# Tuning an antibody against a DUF721 protein

The target is a DUF721 domain-containing protein from Candidatus Kuenenbacteria.

Target sequence: MFFTPINSILNKKFRDSPLAERITASLVCEEFDKIMFAVFGEKIVHKAQAMYLNNSVLTIASLSPIISQEIKLHELELIDKVNRKFQGEIVKRLRLLI

Starting Fv (H: heavy, L: light, each numbered sequentially): VH: QVQLQESGPGLVAPSQSLSITCTVSGFPLRTSIINWVRQPPGKGLEWLGMIKANGKTTYNSALKSRLSISKDNSKSQVFLKMNSLHTDDTARYYCARYEAMALAYWGQGTTVTVSS VL: DIVLTQSPASLSASVGETVTITCRASGNILDTLAWYQQKQGKSPQLLVYYADSLLDGVPSRFSGSGSGTQYSLKINSLQPDDFGSYYCQHTFGKYTFGGGTKLEIK

Structure prediction before any mutation:
């Protein structure tokens, strides 16, 4: 099992604050974008972006129906990879904005 | 290491059904997309269909009425069934893992001969 | 469904030559096209995805190009290991293959 530095930053005292919630959401979006780059490659990175995390639903903006379909096809894989980074079920669903 | 291995009956009589098993390892089947492709002797590749991570399937339109793809995540197995076989269904059958707009990993394939 | 027309169906060339194989789609496929190499008796192997992205480990003498309905695979300075069959594939929706091109040594 891999422990990530993000979990150590979000210790119990800090992670119960509204600020910690916003920091966590921003870090999840950043890591998700890295995961999309790793899975889909360089040419896709400018056509989709994780926007915000709310109630375990990660919203992704997409400029392409092809990229949207690829994200949907790989949804379970992408969710598994980001949740592994945060050692928890941080994301339960993806939502695509077209 | 990613591996896919097909296992099938070898010889099947016309009008009967074909069943092939794809056993996978080195990656989680639950989150993966698996495709089936066949190649008749001396001919080109023909896409048969796929099963998505969520279990939904898409098939080649010409063969859809005869095809069924299913899986068992706990056994890391994907199944292809084809009904009402003809001699021109004789082919090498492959399973392959879809990754980022391509079939990146292929099994070795299994040959099925449909003959009386 | 998209139909891919691959040409030529067969091609003879010498080691050291440069060859180009084409794939025409029946409609705009927006670069959702892959190229595969298949050597005699072996499984297909991915070379190019998304029209022009070369898979890691594939020699740089292979290159994909094209857009819309017209796509090509170019092989510079053919090597003995490059002879075999080549297939294009549409990789969105239903994953149709082209008819193939057999590349033989002259």

All structures and binding outcomes here come from computer models, not measurements.

## Around target Glu70 and Lys43

How does the first trial, H:Y98F + L:D52G, compare with the starting design? It scores far below, with no reliable pose. H:Tyr98 hydrogen-bonds to target Glu70 and packs against it, Leu73 and His74, while L:Asp52 forms a salt bridge with target Lys43. Phenylalanine lacks the hydroxyl and glycine the charge, so either loss could be responsible.

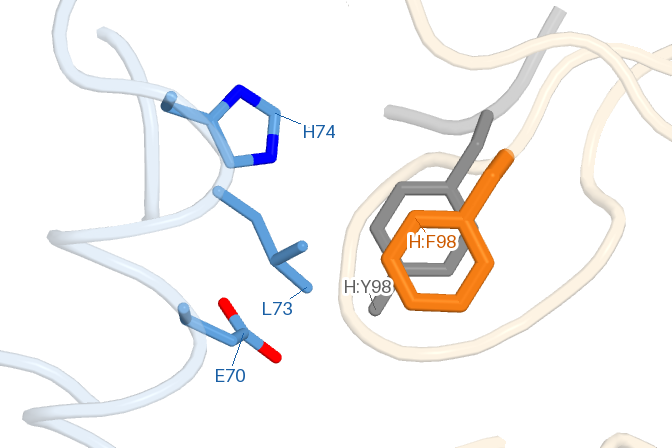
H:Y98F beside target Glu70, Leu73 and His74, with the old side chain gray, the new one orange and target residues blue. Each close-up shows one of several predicted models, with close polar atoms joined by dashes; a bond that most other predictions lack is treated as absent in the text.

What does L:L30A + L:T32N + L:Y50K do? By the model, it is far less likely to bind. L:Leu30 and L:Thr32 originally cover target Ile66, and L:Tyr50 rests on target Lys43 and hydrogen-bonds to Lys47. No dependable pose emerges, but less nonpolar cover and a lysine among lysines are plausible costs.

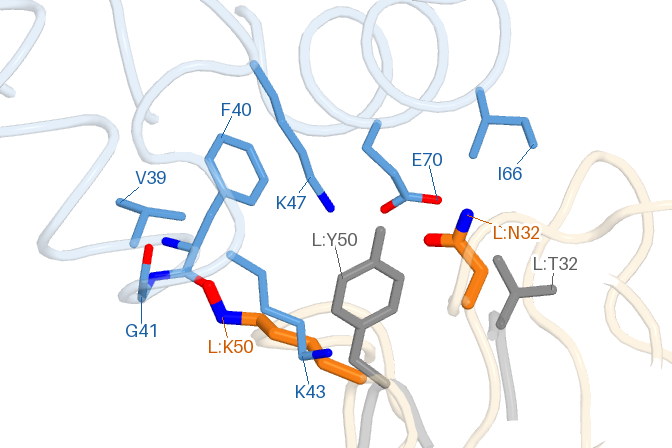
L:Y50K and L:T32N near target Lys43, Lys47 and Ile66.

And H:I33L + L:Y50F + L:Y95N? This also scores far below the start, its placement uncertain. H:Ile33 packs on target Leu73 and His74, and L:Tyr95 grazes Leu73. Reshaping those contacts may hurt, as may removing the L:Tyr50 hydroxyl.

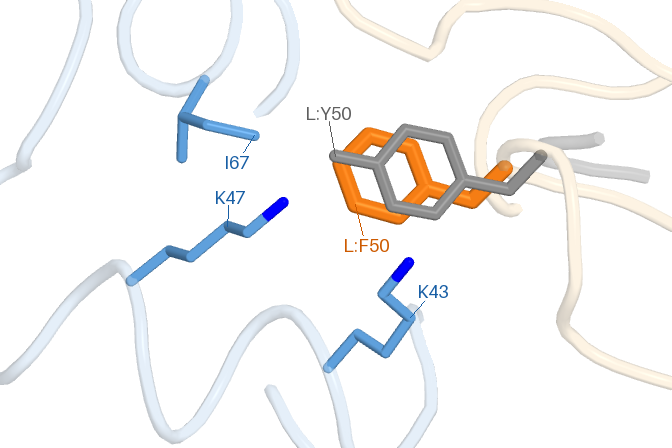
L:Y50F with target Lys43, Lys47 and Ile67.

## Along the target helix from Ile66 to Asp80

Where does H:T31I + H:I33L + L:T32V land? It scores below the start. H:Ile31 keeps the threonine's contacts with target Leu76 and Glu77 but loses Asp80, and H:Leu33 keeps Leu73 but loses His74. L:Val32 still meets target Ile66. Shape seems to matter more here than added hydrophobicity.

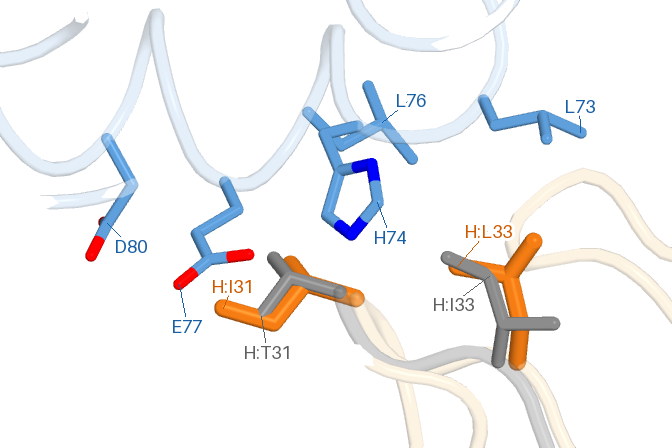
H:T31I and H:I33L along target Leu73, His74, Leu76, Glu77 and Asp80.

What follows from H:Y98F + H:A100W + L:S53T? The model finds binding far less likely and settles on no pose. The H:Tyr98 hydroxyl is gone again, and a bulky tryptophan replaces the alanine lying against target Phe40. L:Ser53 only brushed target Lys43, which makes it the weakest suspect.

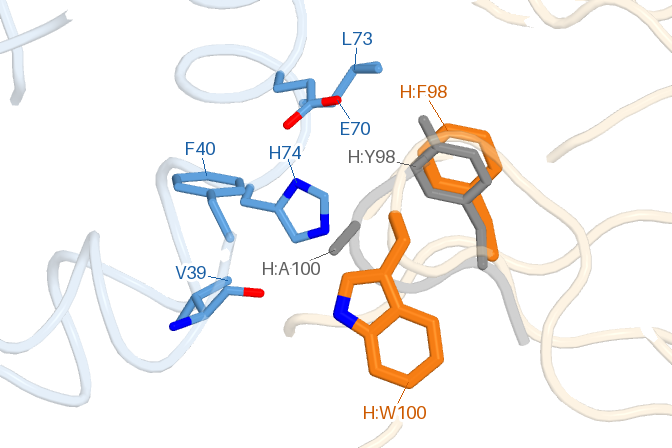
H:Y98F and H:A100W with target Val39, Phe40, Glu70, Leu73 and His74.

How does H:R97G + H:Y98T + L:T32S fare? It scores far below the start, without a trustworthy structure. All three side chains shrink. Threonine probably cannot span target Glu70, Leu73 and His74 as H:Tyr98 does, glycine may loosen the loop near Glu77, and serine offers Ile66 less surface.

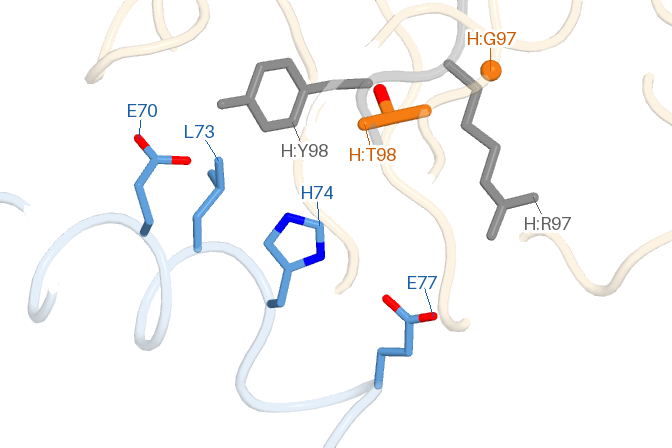
H:Y98T and H:R97G facing target Glu70, Leu73, His74 and Glu77.

What about H:M101R + L:Y95V? The pair is far less likely to bind, by the model, and its pose is unresolved. H:Met101 packs on target Ile66 and Glu70. Arginine might complement the glutamate, but burying its charge could be costly, and L:Val95 may fall short of target Leu73.

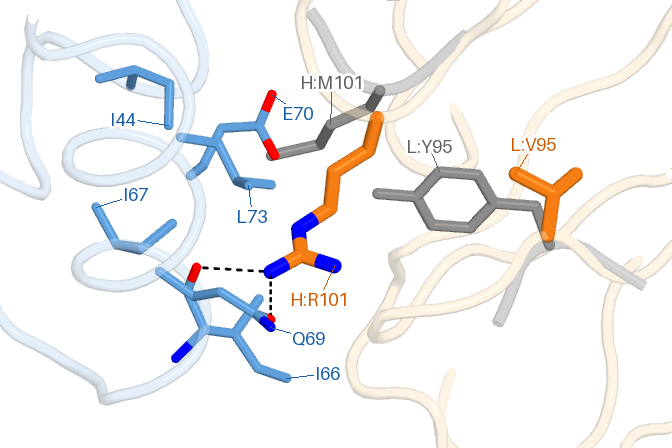
H:M101R and L:Y95V near target Ile66, Glu70 and Leu73.

## Around target Val39 and Ile66

What happens with H:E99I + L:F92L? It scores far above the start and becomes the current lead. H:Glu99 only skimmed target His74, and isoleucine also lightly reaches Val39. L:Phe92 packed on target Ile66 and Gln69, whereas leucine just brushes Ile66.

New hydrogen bonds join the H:Ala100 backbone to target His74, the H:Met101 backbone to Glu70, and L:Tyr49 to the Phe40 backbone. Shedding a charge near this acidic helix, or trimming a ring, may let the loops seat better. The trial cannot separate the two.

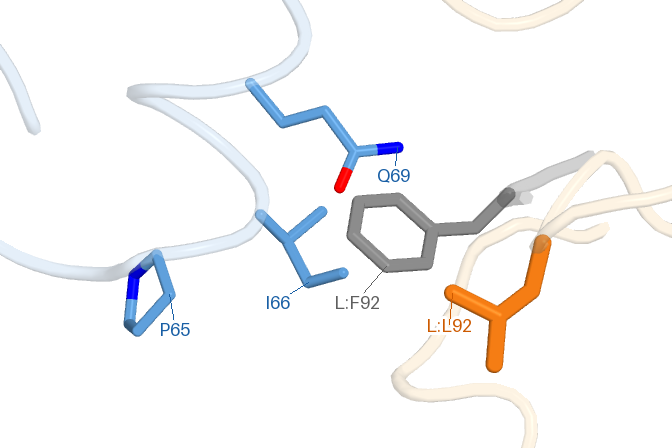
L:F92L beside target Pro65, Ile66 and Gln69.

How does H:N54D + H:A100Y + L:L30Q compare with the current lead? It scores above it and takes its place, keeping both earlier mutations. H:Ala100 packed on target Phe40, its backbone bonding to Glu70 and His74. H:Tyr100 instead packs on target Gly41 and makes a backbone-to-backbone hydrogen bond with Val39. Glycine, having no side chain, leaves room for a ring.

L:Tyr49 also moves onto Gly41, losing its Phe40 bond, and the H:Met101 backbone bond disappears. H:Asp54 still grazes target Leu76, and L:Gln30 still covers Ile66. H:Arg30 and H:Arg97 now lie near like charges, target Arg84 and Lys81. The rearrangement around Gly41 may explain the gain, though no mutation is isolated.

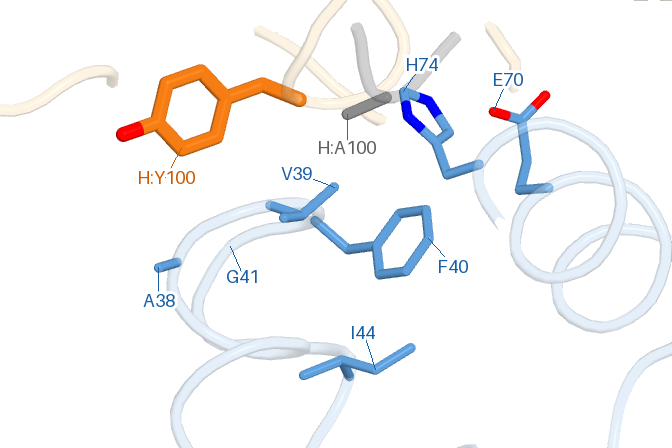
H:A100Y among target Ala38 to Gly41, Ile44, Glu70 and His74.

## The heavy chain from target Glu70 to Arg84

What is the effect of H:P28E + H:Y98Q + L:L92K? By the model, it is less likely to bind than the current lead. H:Glu28 gains a salt bridge to target Arg84 but sits near acidic Asp80, which the proline had grazed. H:Gln98 loses Glu70 and only skims Leu73 and His74, and L:Lys92 makes no lasting contact. The pose shifts, taking H:Tyr100 off Val39 and Gly41. New backbone bonds to Glu70 apparently do not compensate.

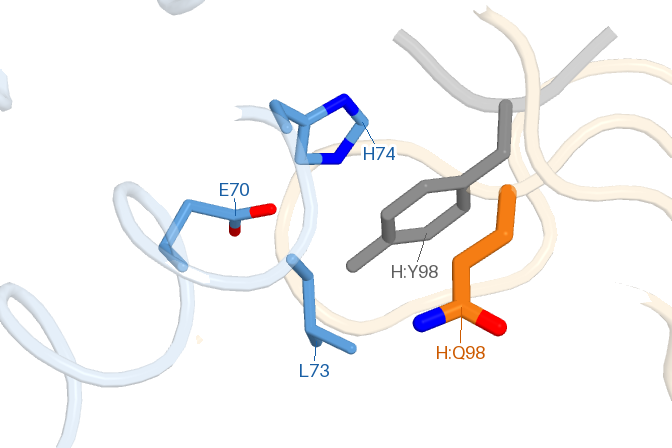
H:Y98Q with target Glu70, Leu73 and His74.

How does H:I33Y + H:Y98R + L:D52P do? It scores far below the current lead, with no credible pose. H:Tyr33 may crowd target Leu73 and His74, H:Arg98 lacks the ring that lay against them, and L:Pro52 cannot form the salt bridge to target Lys43.

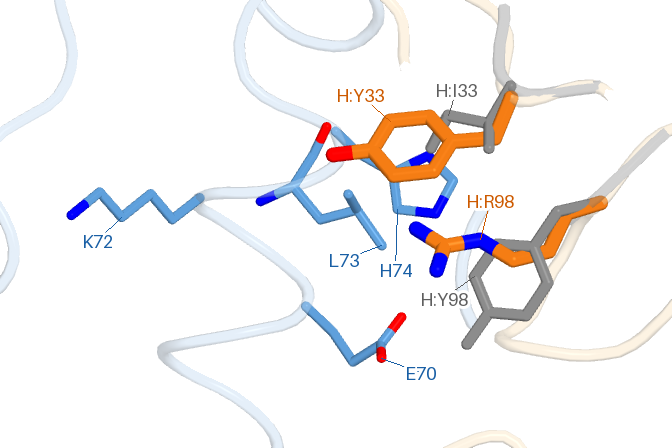
H:Y98R and H:I33Y, overlaid on the earlier pose, near target Glu70, Lys72, Leu73 and His74.

What comes of H:R30Y + H:M101T? The model rates it less likely to bind. H:Tyr30 exchanges the salt bridge to target Asp80 for packing and hydrogen bonds to Asp80 and Arg84, removing a like-charge pairing. H:Thr101 still touches target Glu70. The salt bridge, or methionine's length, may be worth more than the new bonds.

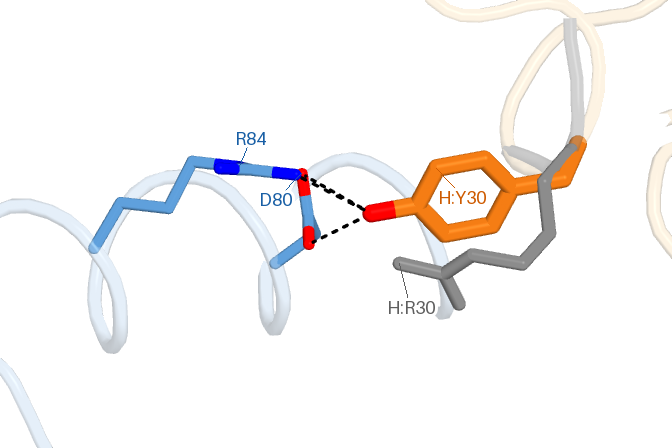
H:R30Y with target Asp80 and Arg84.

Where does H:T31R + H:Y98F stand? It falls far below the current lead, and the model cannot place it with confidence. Arginine could in principle pair with target Glu77 or Asp80, but may not fit where H:Thr31 nestles beside Leu76. Every variant carrying H:Y98F has lost its pose, so the missing hydroxyl is also suspect.

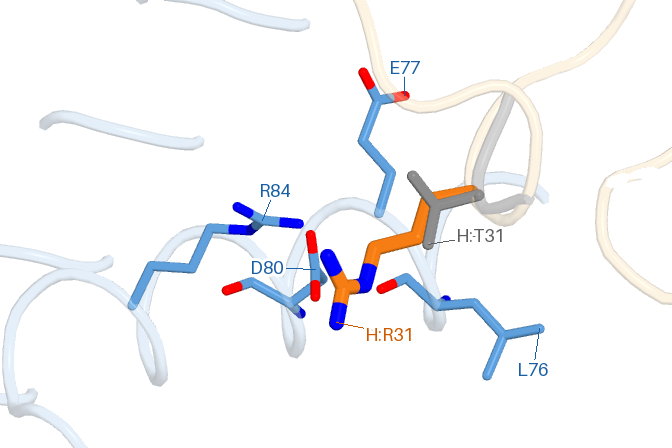
H:T31R, overlaid on the earlier pose, beside target Leu76, Glu77, Asp80 and Arg84.

And H:T31D + H:Y100F? Binding is far less likely, by the model. H:Asp31 loses target Leu76 and presses a negative charge against Glu77 and Asp80. H:Phe100 keeps the Val39 backbone bond and Gly41 contact, adding packing on Val39 and Phe40. Repulsion is the likelier cause, although the lost hydroxyl could contribute.

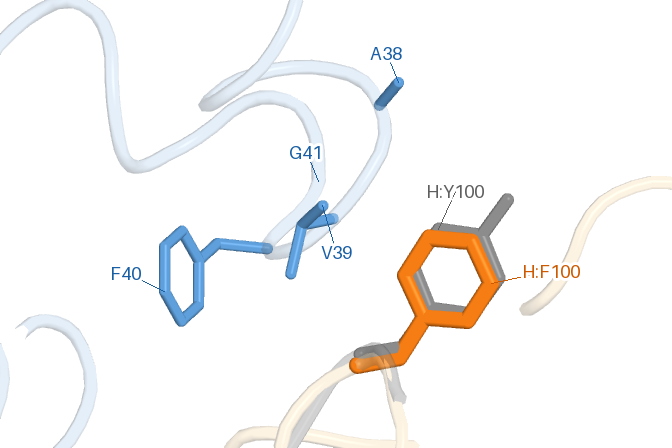
H:Y100F against target Ala38, Val39, Phe40 and Gly41.

## The light chain near target Lys47

What does H:R97Y + L:Y50Q change? It scores about level with the current lead, which stays. H:Tyr97 turns a salt bridge with target Glu77 into a hydrogen bond and removes the like charge near Lys81. L:Gln50 gives up packing on target Lys47 but hydrogen-bonds to the Phe40 backbone and, through its own backbone, to Lys43. Gains and losses may cancel.

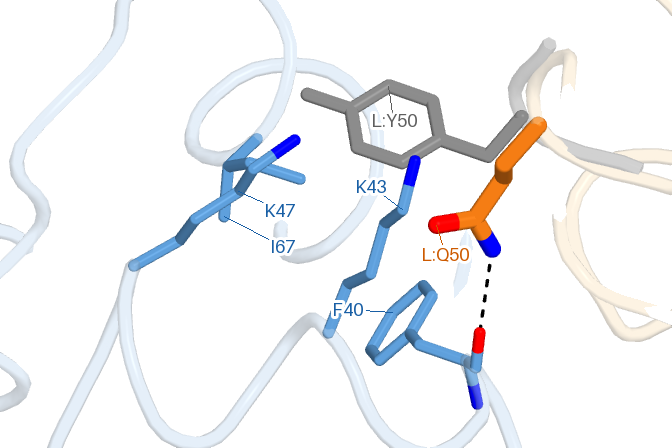
L:Y50Q with target Phe40, Lys43, Lys47 and Ile67.

How does L:Y50F + L:T91Y compare? It scores below the current lead. L:Phe50 still packs on target Lys47, and L:Tyr91 grazes Glu70 as threonine did, so the direct contacts explain little. Elsewhere, H:Met101 gains target Phe40, but H:Tyr100 and L:Tyr49 both leave Gly41, which may be the cost.

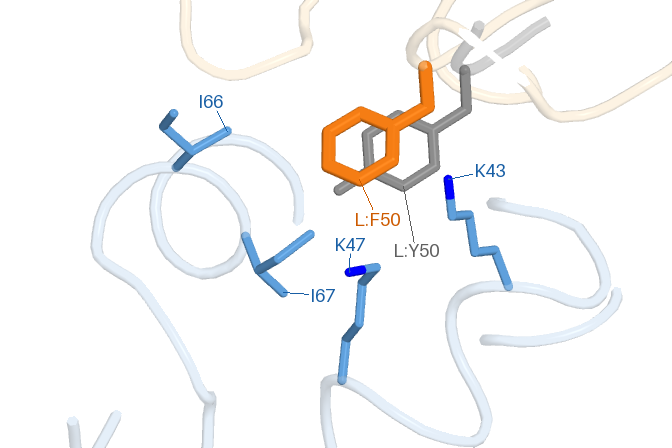
L:Y50F near target Lys43, Lys47, Ile66 and Ile67.

## What the target wants from a binder

The best design carries H:N54D + H:E99I + H:A100Y + L:L30Q + L:F92L. It scores far above the start and has a confidently modelled interface.

Final sequence: VH: QVQLQESGPGLVAPSQSLSITCTVSGFPLRTSIINWVRQPPGKGLEWLGMIKADGKTTYNSALKSRLSISKDNSKSQVFLKMNSLHTDDTARYYCARYIYMALAYWGQGTTVTVSS VL: DIVLTQSPASLSASVGETVTITCRASGNIQDTLAWYQQKQGKSPQLLVYYADSLLDGVPSRFSGSGSGTQYSLKINSLQPDDFGSYYCQHTLGKYTFGGGTKLEIK

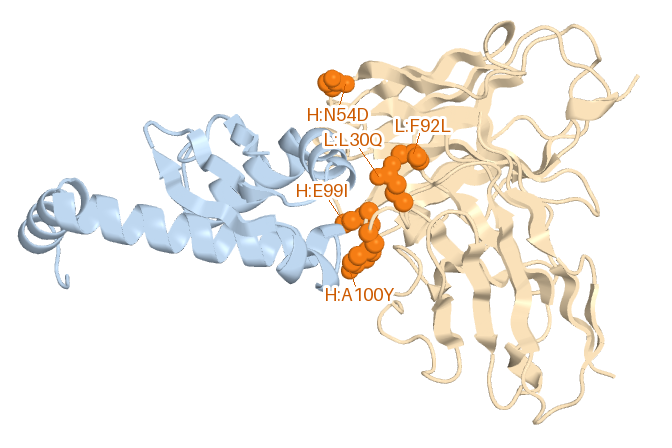
The final complex, with the target pale blue, the binder pale orange and side chains changed from the start as orange spheres.

Since mutations always came in groups, each preference is an inference. At the center, the predictions favor H:Tyr98, whose hydroxyl meets target Glu70 and whose ring covers Leu73 and His74. Every variant replacing it scores lower. They also favor compact H:Thr31 and H:Ile33 along that helix, and long, uncharged H:Met101 against Glu70.

At the target's Val39 to Gly41 patch, they favor nonpolar H:Ile99 and the rings of H:Tyr100 and L:Tyr49. Near target Ile66, L:Gln30, L:Thr32 and the modestly sized L:Leu92 suffice. At the edges, the favored design pairs H:Arg30 with target Asp80 and L:Asp52 with Lys43, while H:Arg97 and L:Tyr50 appear replaceable, at least together, by tyrosine and glutamine.

The predictions argue against charge at H:31 or H:101, reshaping H:Ile33, removing the hydroxyl from H:Tyr98 or L:Tyr50, and changes that pull the tyrosines away from target Gly41.